The starting design was an 80-residue minibinder that lay with its second and third helices against a largely helical face of a bacterial gas vesicle protein.

Target sequence: MKTENGDITAVARVDDKDWFLEDLVGLVNSGEASFGITLNVGGFLVSGYLIGRKQYFDSFGNEFASMFKSPEDAESVKSSFAAYGDDTFNQSENGEPVPIGFLHLKDARFYSTSGNPLPGNRGVWWRGRLSEISGFSLGVFEQP

Starting binder sequence: SLNYDLDELGFTKEEQKEIQEIIEEEGYSEKQAILLGLIFKGGKENKDDPERVSLVYQAIFNFFPGSRKFDEFLEWLESQ

Co-folded model of the target and the binder:
């Protein structure tokens, strides 16, 4: 069913944020899904798995905490990162949208626009501004 | 001094001094400064582990970008 809101939204926001990418970020922010994606950012490609904000901070915090021998330090760091994931999310479960400004990848890797990996191309936790994405494709980038 | 007791959070006196310097110089909140102190501690304890050092870089660049103090710490970490 076509609605007048969809046409207006698509016209109004083309230059600022990709509405389709924003919807995909909203989907992963609801906490259930992740999927492969490749992004054009600042003249290079970033490719990994699109995940939600809460999942990003919880997962990064858990991995970072594992480097500490002190259980107290590990718990402090885990709680501190988790708080960044929780503080700004009034979840959309009550029907009110939360403004989306960032997207998050796990196992992100970087490539030149020719498709060559950048040096030291180990998967990392990545966070970027949605407005800085010039394009995307679904699926993790595979070198020829 | 900070609203939180840094001794109870397990920071050494040297770490507490670093945290205070960051708050005064960069204007971070107490919670930001505490997290940053934990990130520095993790880097110092794991300076010989490239995967853990990579996590330290990720934490600093994704959450605390643009600070000269962090650049100095990262240079120190790389020199170890």
């Amino acid at each position: 069913m076509k609605t007048e809101n969809g046409d207006i939204t698509a016209v109004a926001r083309v230059d600022d944020k990709d509405w389709f990418l924003e919807d995909l970020v909203g989907l992963v922010n609801s906490g259930e899904a992740s999927f492969g994606i490749t992004l054009n950012v600042g003249g290079f490609l970033v490719s990994g798995y699109l995940i939600g904000r809460k999942q990003y901070f919880d997962s990064f915090g858990n991995e970072f905490a594992s480097m500490f021998k002190s259980p107290e330090d590990a718990e402090s760091v885990k709680s501190s990162f988790a708080a960044y994931g929780d503080d700004t999310f009034n979840q959309s479960e009550n029907g009110e949208p939360v403004p989306i400004g960032f997207l998050h990848l796990k196992d992100a890797r970087f490539y030149s626009t020719s498709g060559n990996p950048l040096p030291g191309n180990r998967g990392v936790w990545w966070r970027g501004r949605l407005s800085e994405i010039s394009g995307f494709s679904l699926g993790v980038f595979e070198q020829p | 001094s900070l609203n939180y007791d840094l001794d109870e959070l397990g920071f050494t006196k040297e770490e507490q001094k670093e945290i205070q310097e960051i708050i005064e110089e960069e204007g971070y909140s107490e919670k930001q400064a505490i997290l940053l102190g934990l990130i520095f501690k993790g880097g110092k304890e794991n300076k010989d582990d490239p995967e853990r050092v990579s996590l330290v870089y990720q934490a600093i660049f994704n959450f605390f970008p643009g600070s000269r103090k962090f650049d100095e710490f990262l240079e120190w970490l790389e020199s170890q």

All structures and binding outcomes came from prediction rather than measurement. Binder helix 2 placed Leu35, Leu38 and Ile39 against a target surface that included Phe64, Val77, Phe81 and Tyr84. Helix 3 set Leu55, Val56, Ala59 and Phe63 against the hydrophobic patch around target Phe60, Phe64 and Met67. Salt bridges joined binder Lys41 to target Asp73 and binder Glu51 to target Arg122.

## Design 1: L38W

Carrying L38W, the modelled complex appeared far more stable than the starting one. In helix 2, the leucine had contacted target Ser76 and Val77. Tryptophan kept these and reached target Phe68 and Asp73, so its broad ring probably buried more surface. The backbone of binder Leu9 also gained a hydrogen bond to target Ser76. This design became the running best.

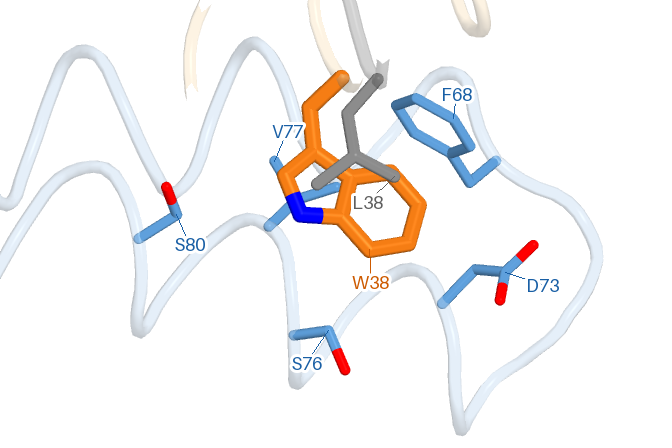
L38W with target Phe68, Asp73, Ser76 and Val77, showing the old side chain in gray, the new in orange and target residues in blue. Throughout, dashed lines are the polar contacts of just the one model drawn; some don't hold up in repeat predictions, and the text doesn't count them.

## Design 2: I39P and L55R

For the I39P and L55R variant, predicted binding was far worse. Binder Ile39 had rested on target Phe64, and Leu55 on target Phe60, Glu63, Phe64 and Met67. The variant could not be placed reliably. Proline may have distorted helix 2, or arginine brought charge into a hydrophobic patch, but their effects were not separated. Neither was kept.

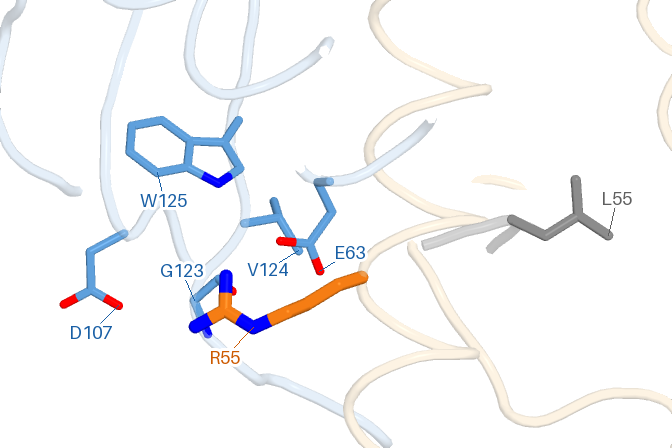
L55R, with the old binder laid onto the new pose, near target Glu63, Val124 and Trp125.

## Design 3: R52D

Here R52D was examined, and computed binding was essentially unaffected. Aspartate at this helix 3 position lay against target Met67, as arginine had. Neither formed a salt bridge with the target, which may explain why reversing the charge mattered little. The running best stood.

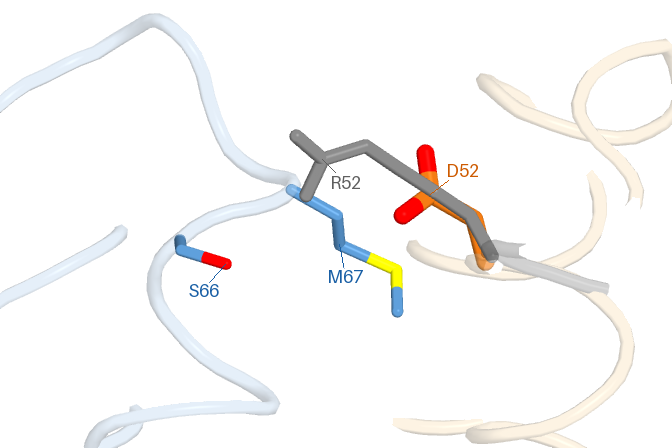
R52D beside target Ser66 and Met67.

## Design 4: I39A and K41V

Grafting I39A and K41V onto the running best loosened its predicted grip. In helix 2, alanine only grazed target Phe64, where isoleucine had packed. Valine kept the lysine's contact with target Phe68 but lost its salt bridge to Asp73. Either loss could have been responsible, and both changes were dropped.

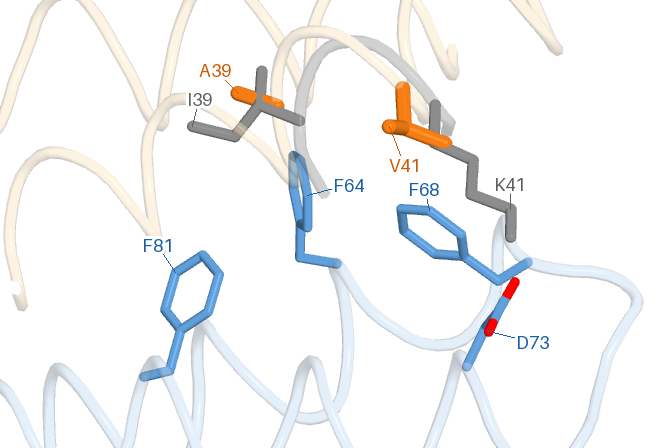
I39A and K41V with target Phe64, Phe68, Asp73 and Phe81.

## Design 5: R52A

With R52A, the modelled complex appeared more stable than the running best. Alanine preserved the contact with target Met67, and a small, nonpolar, helix-favoring residue plausibly suited that neighbor better than arginine or aspartate. Binder Glu45 no longer sat close to the like-charged target Asp73, though R52D had done the same without benefit. R52A was carried forward.

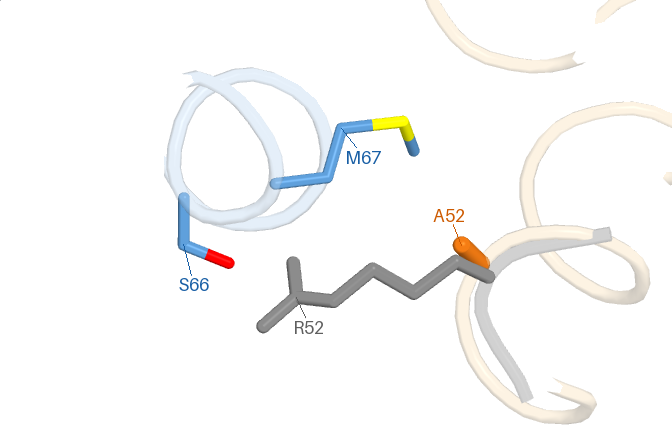
R52A beside target Ser66 and Met67.

## Design 6: A52N

The A52N variant was predicted to bind worse. Asparagine still touched target Met67. Contacts appeared elsewhere, but the backbone of binder Asn62 lost a hydrogen bond to target Arg127. The result fitted a preference for a small nonpolar side chain here, and Ala52 stayed.

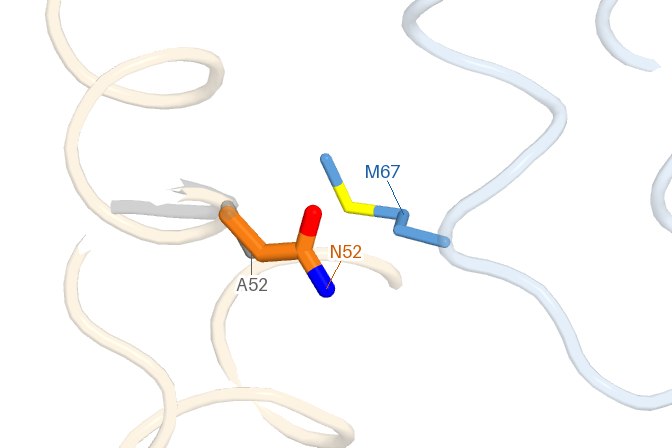
A52N next to target Met67.

## Design 7: N62Y

N62Y was examined next and diminished computed binding. From helix 3, asparagine had hydrogen-bonded to target Tyr56 and to the target backbone at Trp125 and Arg127. Tyrosine still lay against target Trp126 and Arg127 but made none of those bonds, suggesting that ring packing could not replace a compact amide. Asn62 was retained.

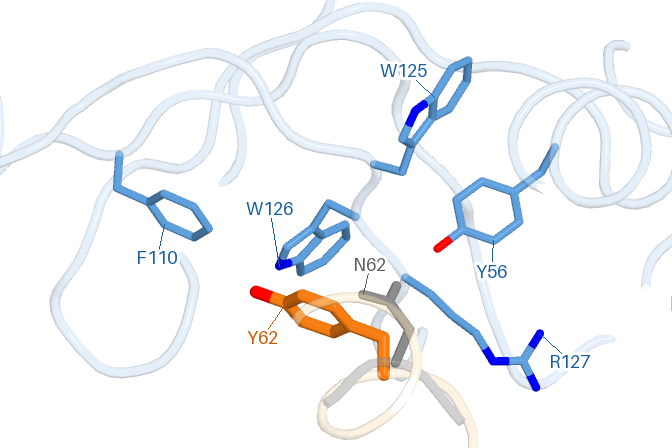
N62Y with target Tyr56, Trp125, Trp126 and Arg127.

## Design 8: F63L and F70A

Adding F63L and F70A to the running best improved its predicted grip. Binder Phe63 had contacted target Tyr56, Phe57, Phe60 and Phe81, whereas leucine met only Phe57. Binder position 70, in helix 4, had no lasting contact with the target before or after. Binder Lys31 gained packing against target Tyr84, but the contacts did not readily explain the improvement, and neither change could be credited alone. Both were carried forward.

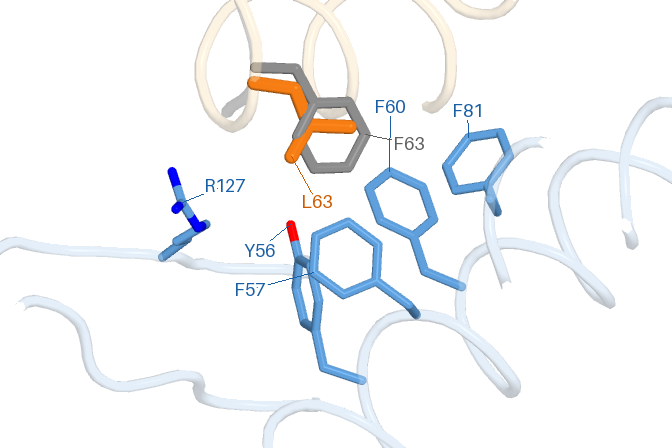
F63L among target Tyr56, Phe57, Phe60 and Phe81.

## Design 9: A59I

Carrying A59I, the modelled complex appeared far less stable than the running best. The helix 3 alanine had sat against target Phe60 and Phe64, and isoleucine additionally reached Phe81. However, binder Val56 lost contact with target Phe64, and binder Glu51 its salt bridge to target Arg122. The branched side chain probably wedged a close-fitting interface apart. Ala59 was kept.

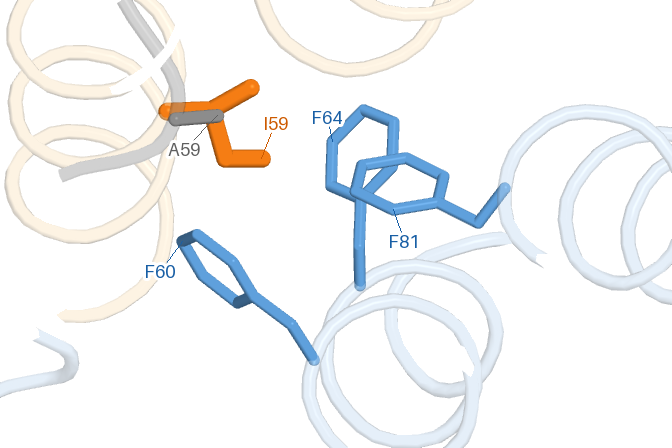
A59I against target Phe60, Phe64 and Phe81.

## Design 10: L9S and K31L

For the L9S and K31L variant, predicted binding was about the same. Serine gave up the binder loop leucine's faint contacts with target Asp73 and Ser76. In helix 2, Lys31 had contacted target Tyr84 and paired with Asp87, whereas leucine lay against target Ala83, Tyr84 and Phe89. Binder Lys41 also lost its salt bridge. New packing may have offset the polar losses. Neither change was adopted.

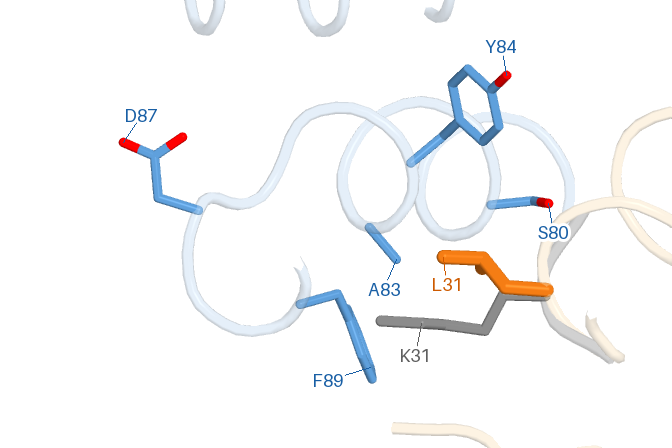
K31L with target Ala83, Tyr84, Asp87 and Phe89.

## Design 11: L9E and E51D

Here L9E and E51D were examined together and left computed binding much as it was. Like leucine, the loop glutamate only brushed target Asp73 and Ser76. In helix 3, aspartate maintained the salt bridge to target Arg122, so the shorter acid apparently sufficed. The running best was unchanged.

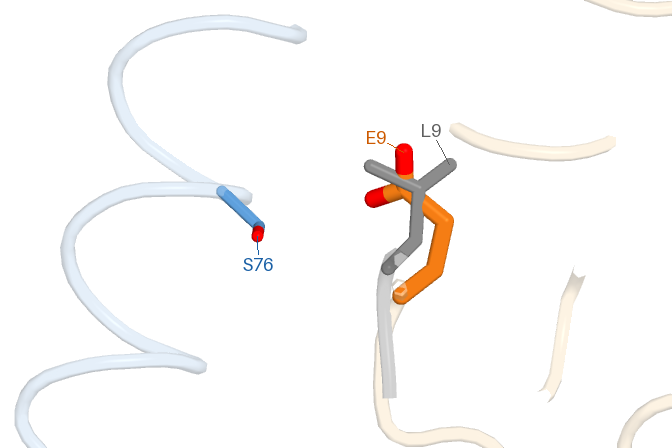
L9E near target Ser76.

## Design 12: Q32I

Grafting Q32I onto the running best weakened its predicted hold. At this helix 2 position, both residues touched target Tyr84 and hydrogen-bonded to it through their backbone. The cost may have been indirect: despite added packing elsewhere, binder Lys31 lost its backbone hydrogen bond to that tyrosine, and binder Lys41 its salt bridge to target Asp73. Gln32 stayed.

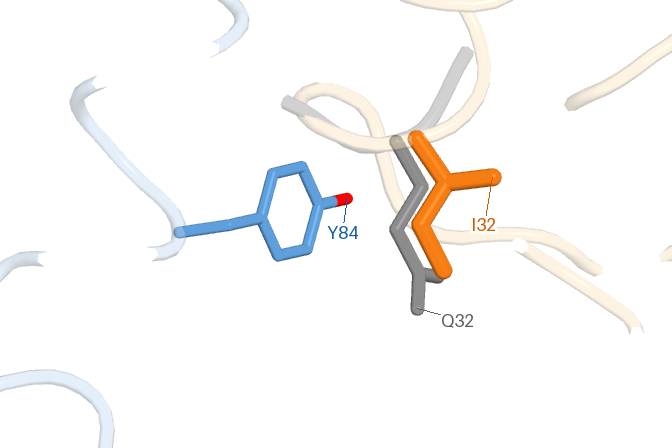
Q32I beside target Tyr84.

## Design 13: N46M

With N46M, the modelled complex appeared about as stable as the running best. The helix 2 asparagine had touched target Met67 and hydrogen-bonded to its backbone. Methionine kept only the packing, suggesting that the bond was dispensable or offset by nonpolar contact. The change was not kept.

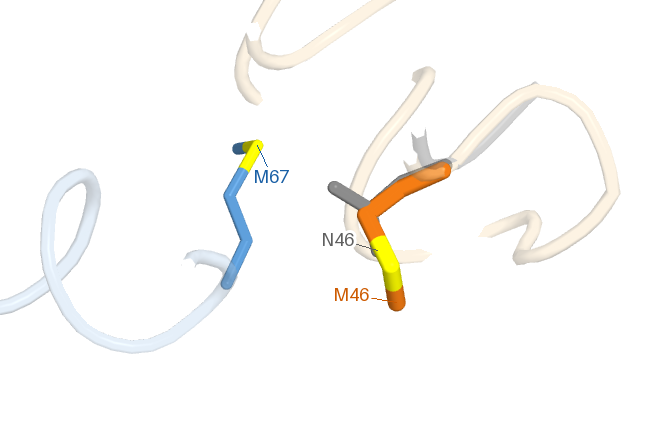
N46M beside target Met67.

## Design 14: L55F

For the L55F variant, the interface was predicted to bind worse. From helix 3, phenylalanine met target Glu63, Phe64 and Met67, just as leucine had, while binder Lys31 lost its packing against target Tyr84. The local contacts gave no clear cause, though the rigid ring may have fitted less well. Leu55 was retained.

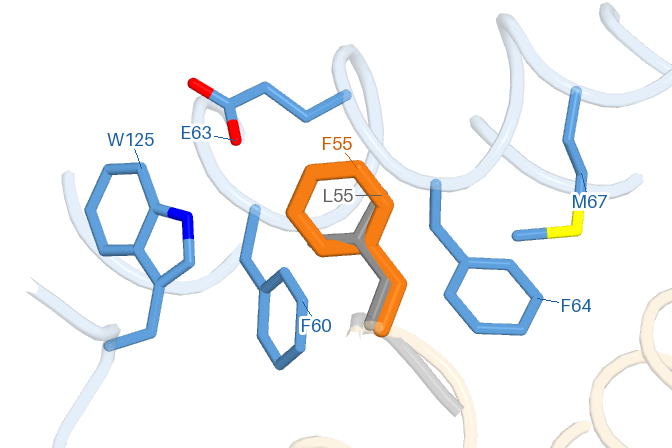
L55F with target Phe60, Glu63, Phe64 and Met67.

## Design 15: G10N

When G10N was examined, computed binding was essentially unaffected. The loop glycine had scarcely reached target Asp73, while asparagine lay against it and formed a hydrogen bond. That bond perhaps did little more than replace bonds to water. The running best stood.

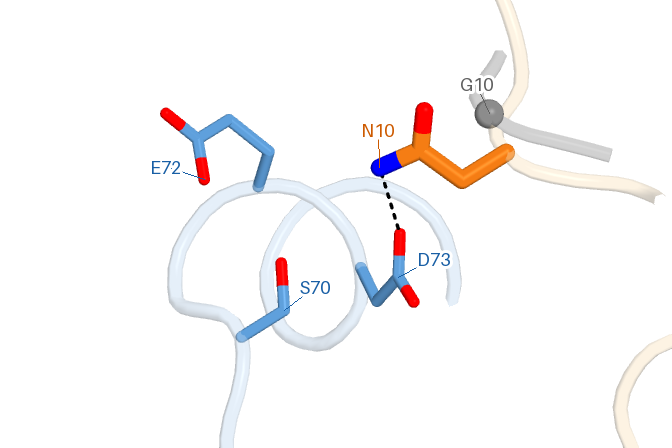
G10N near target Ser70, Glu72 and Asp73.

## Design 16: L63R

Introducing L63R into the running best loosened its predicted grip. Arginine exchanged the helix 3 leucine's contact with target Phe57 for one with target Tyr84, and binder Glu51 lost its salt bridge to target Arg122. A charged group was probably ill suited to this aromatic cluster. Leu63 was kept.

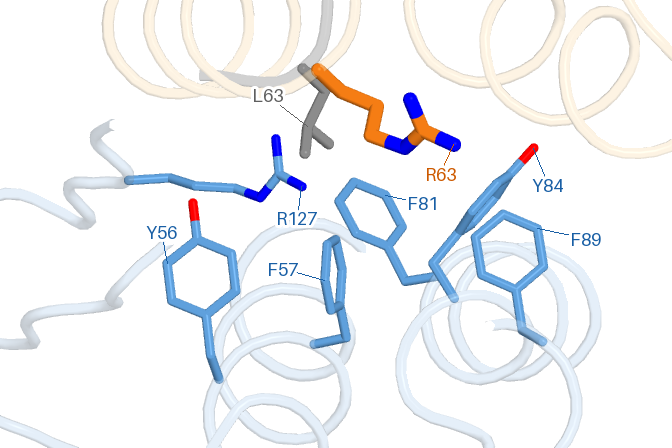
L63R among target Tyr56, Phe57, Phe81 and Tyr84.

## Overall best design and interface preferences

The best design was Design 8, which carried L38W, R52A, F63L and F70A. Its interface was modelled with confidence, and its predicted binding was far better than that of the start.

Final binder sequence: SLNYDLDELGFTKEEQKEIQEIIEEEGYSEKQAILLGWIFKGGKENKDDPEAVSLVYQAIFNLFPGSRKADEFLEWLESQ

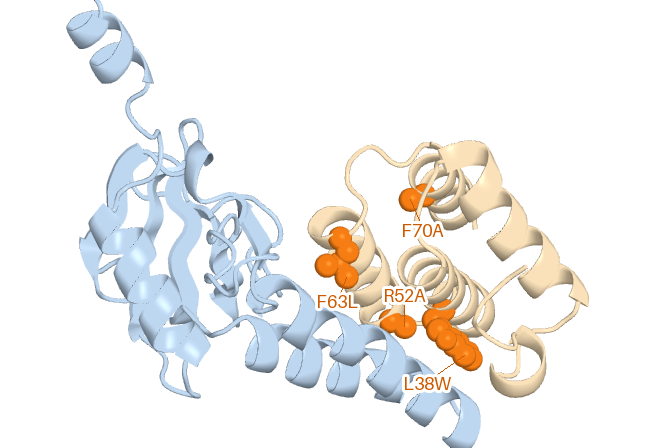
The final complex, with the target in pale blue, the binder in pale orange and side chains that differ from the start as orange spheres.

The predictions favored a binder whose helices covered the target's aromatic face with nonpolar side chains of matched size. On the binder, that meant a broad tryptophan at 38, alanine at 52 and 59, and leucine at 55, supported by Leu35, Ile39 and Val56. Leucine at 63 was preferred to arginine, although its advantage over phenylalanine was seen only alongside F70A.

Around this core, the predictions favored keeping binder Gln32 and the hydrogen bonds of Asn62. The best design also held salt bridges to target Asp73, Asp87 and Arg122, although the tested changes at binder positions 9, 10, 31, 46 and 51 made little difference. The predictions disfavored branched bulk at 59, aromatic rings at 55 or 62, polar residues at 52 and positive charge at 63, as well as the paired changes that removed Ile39.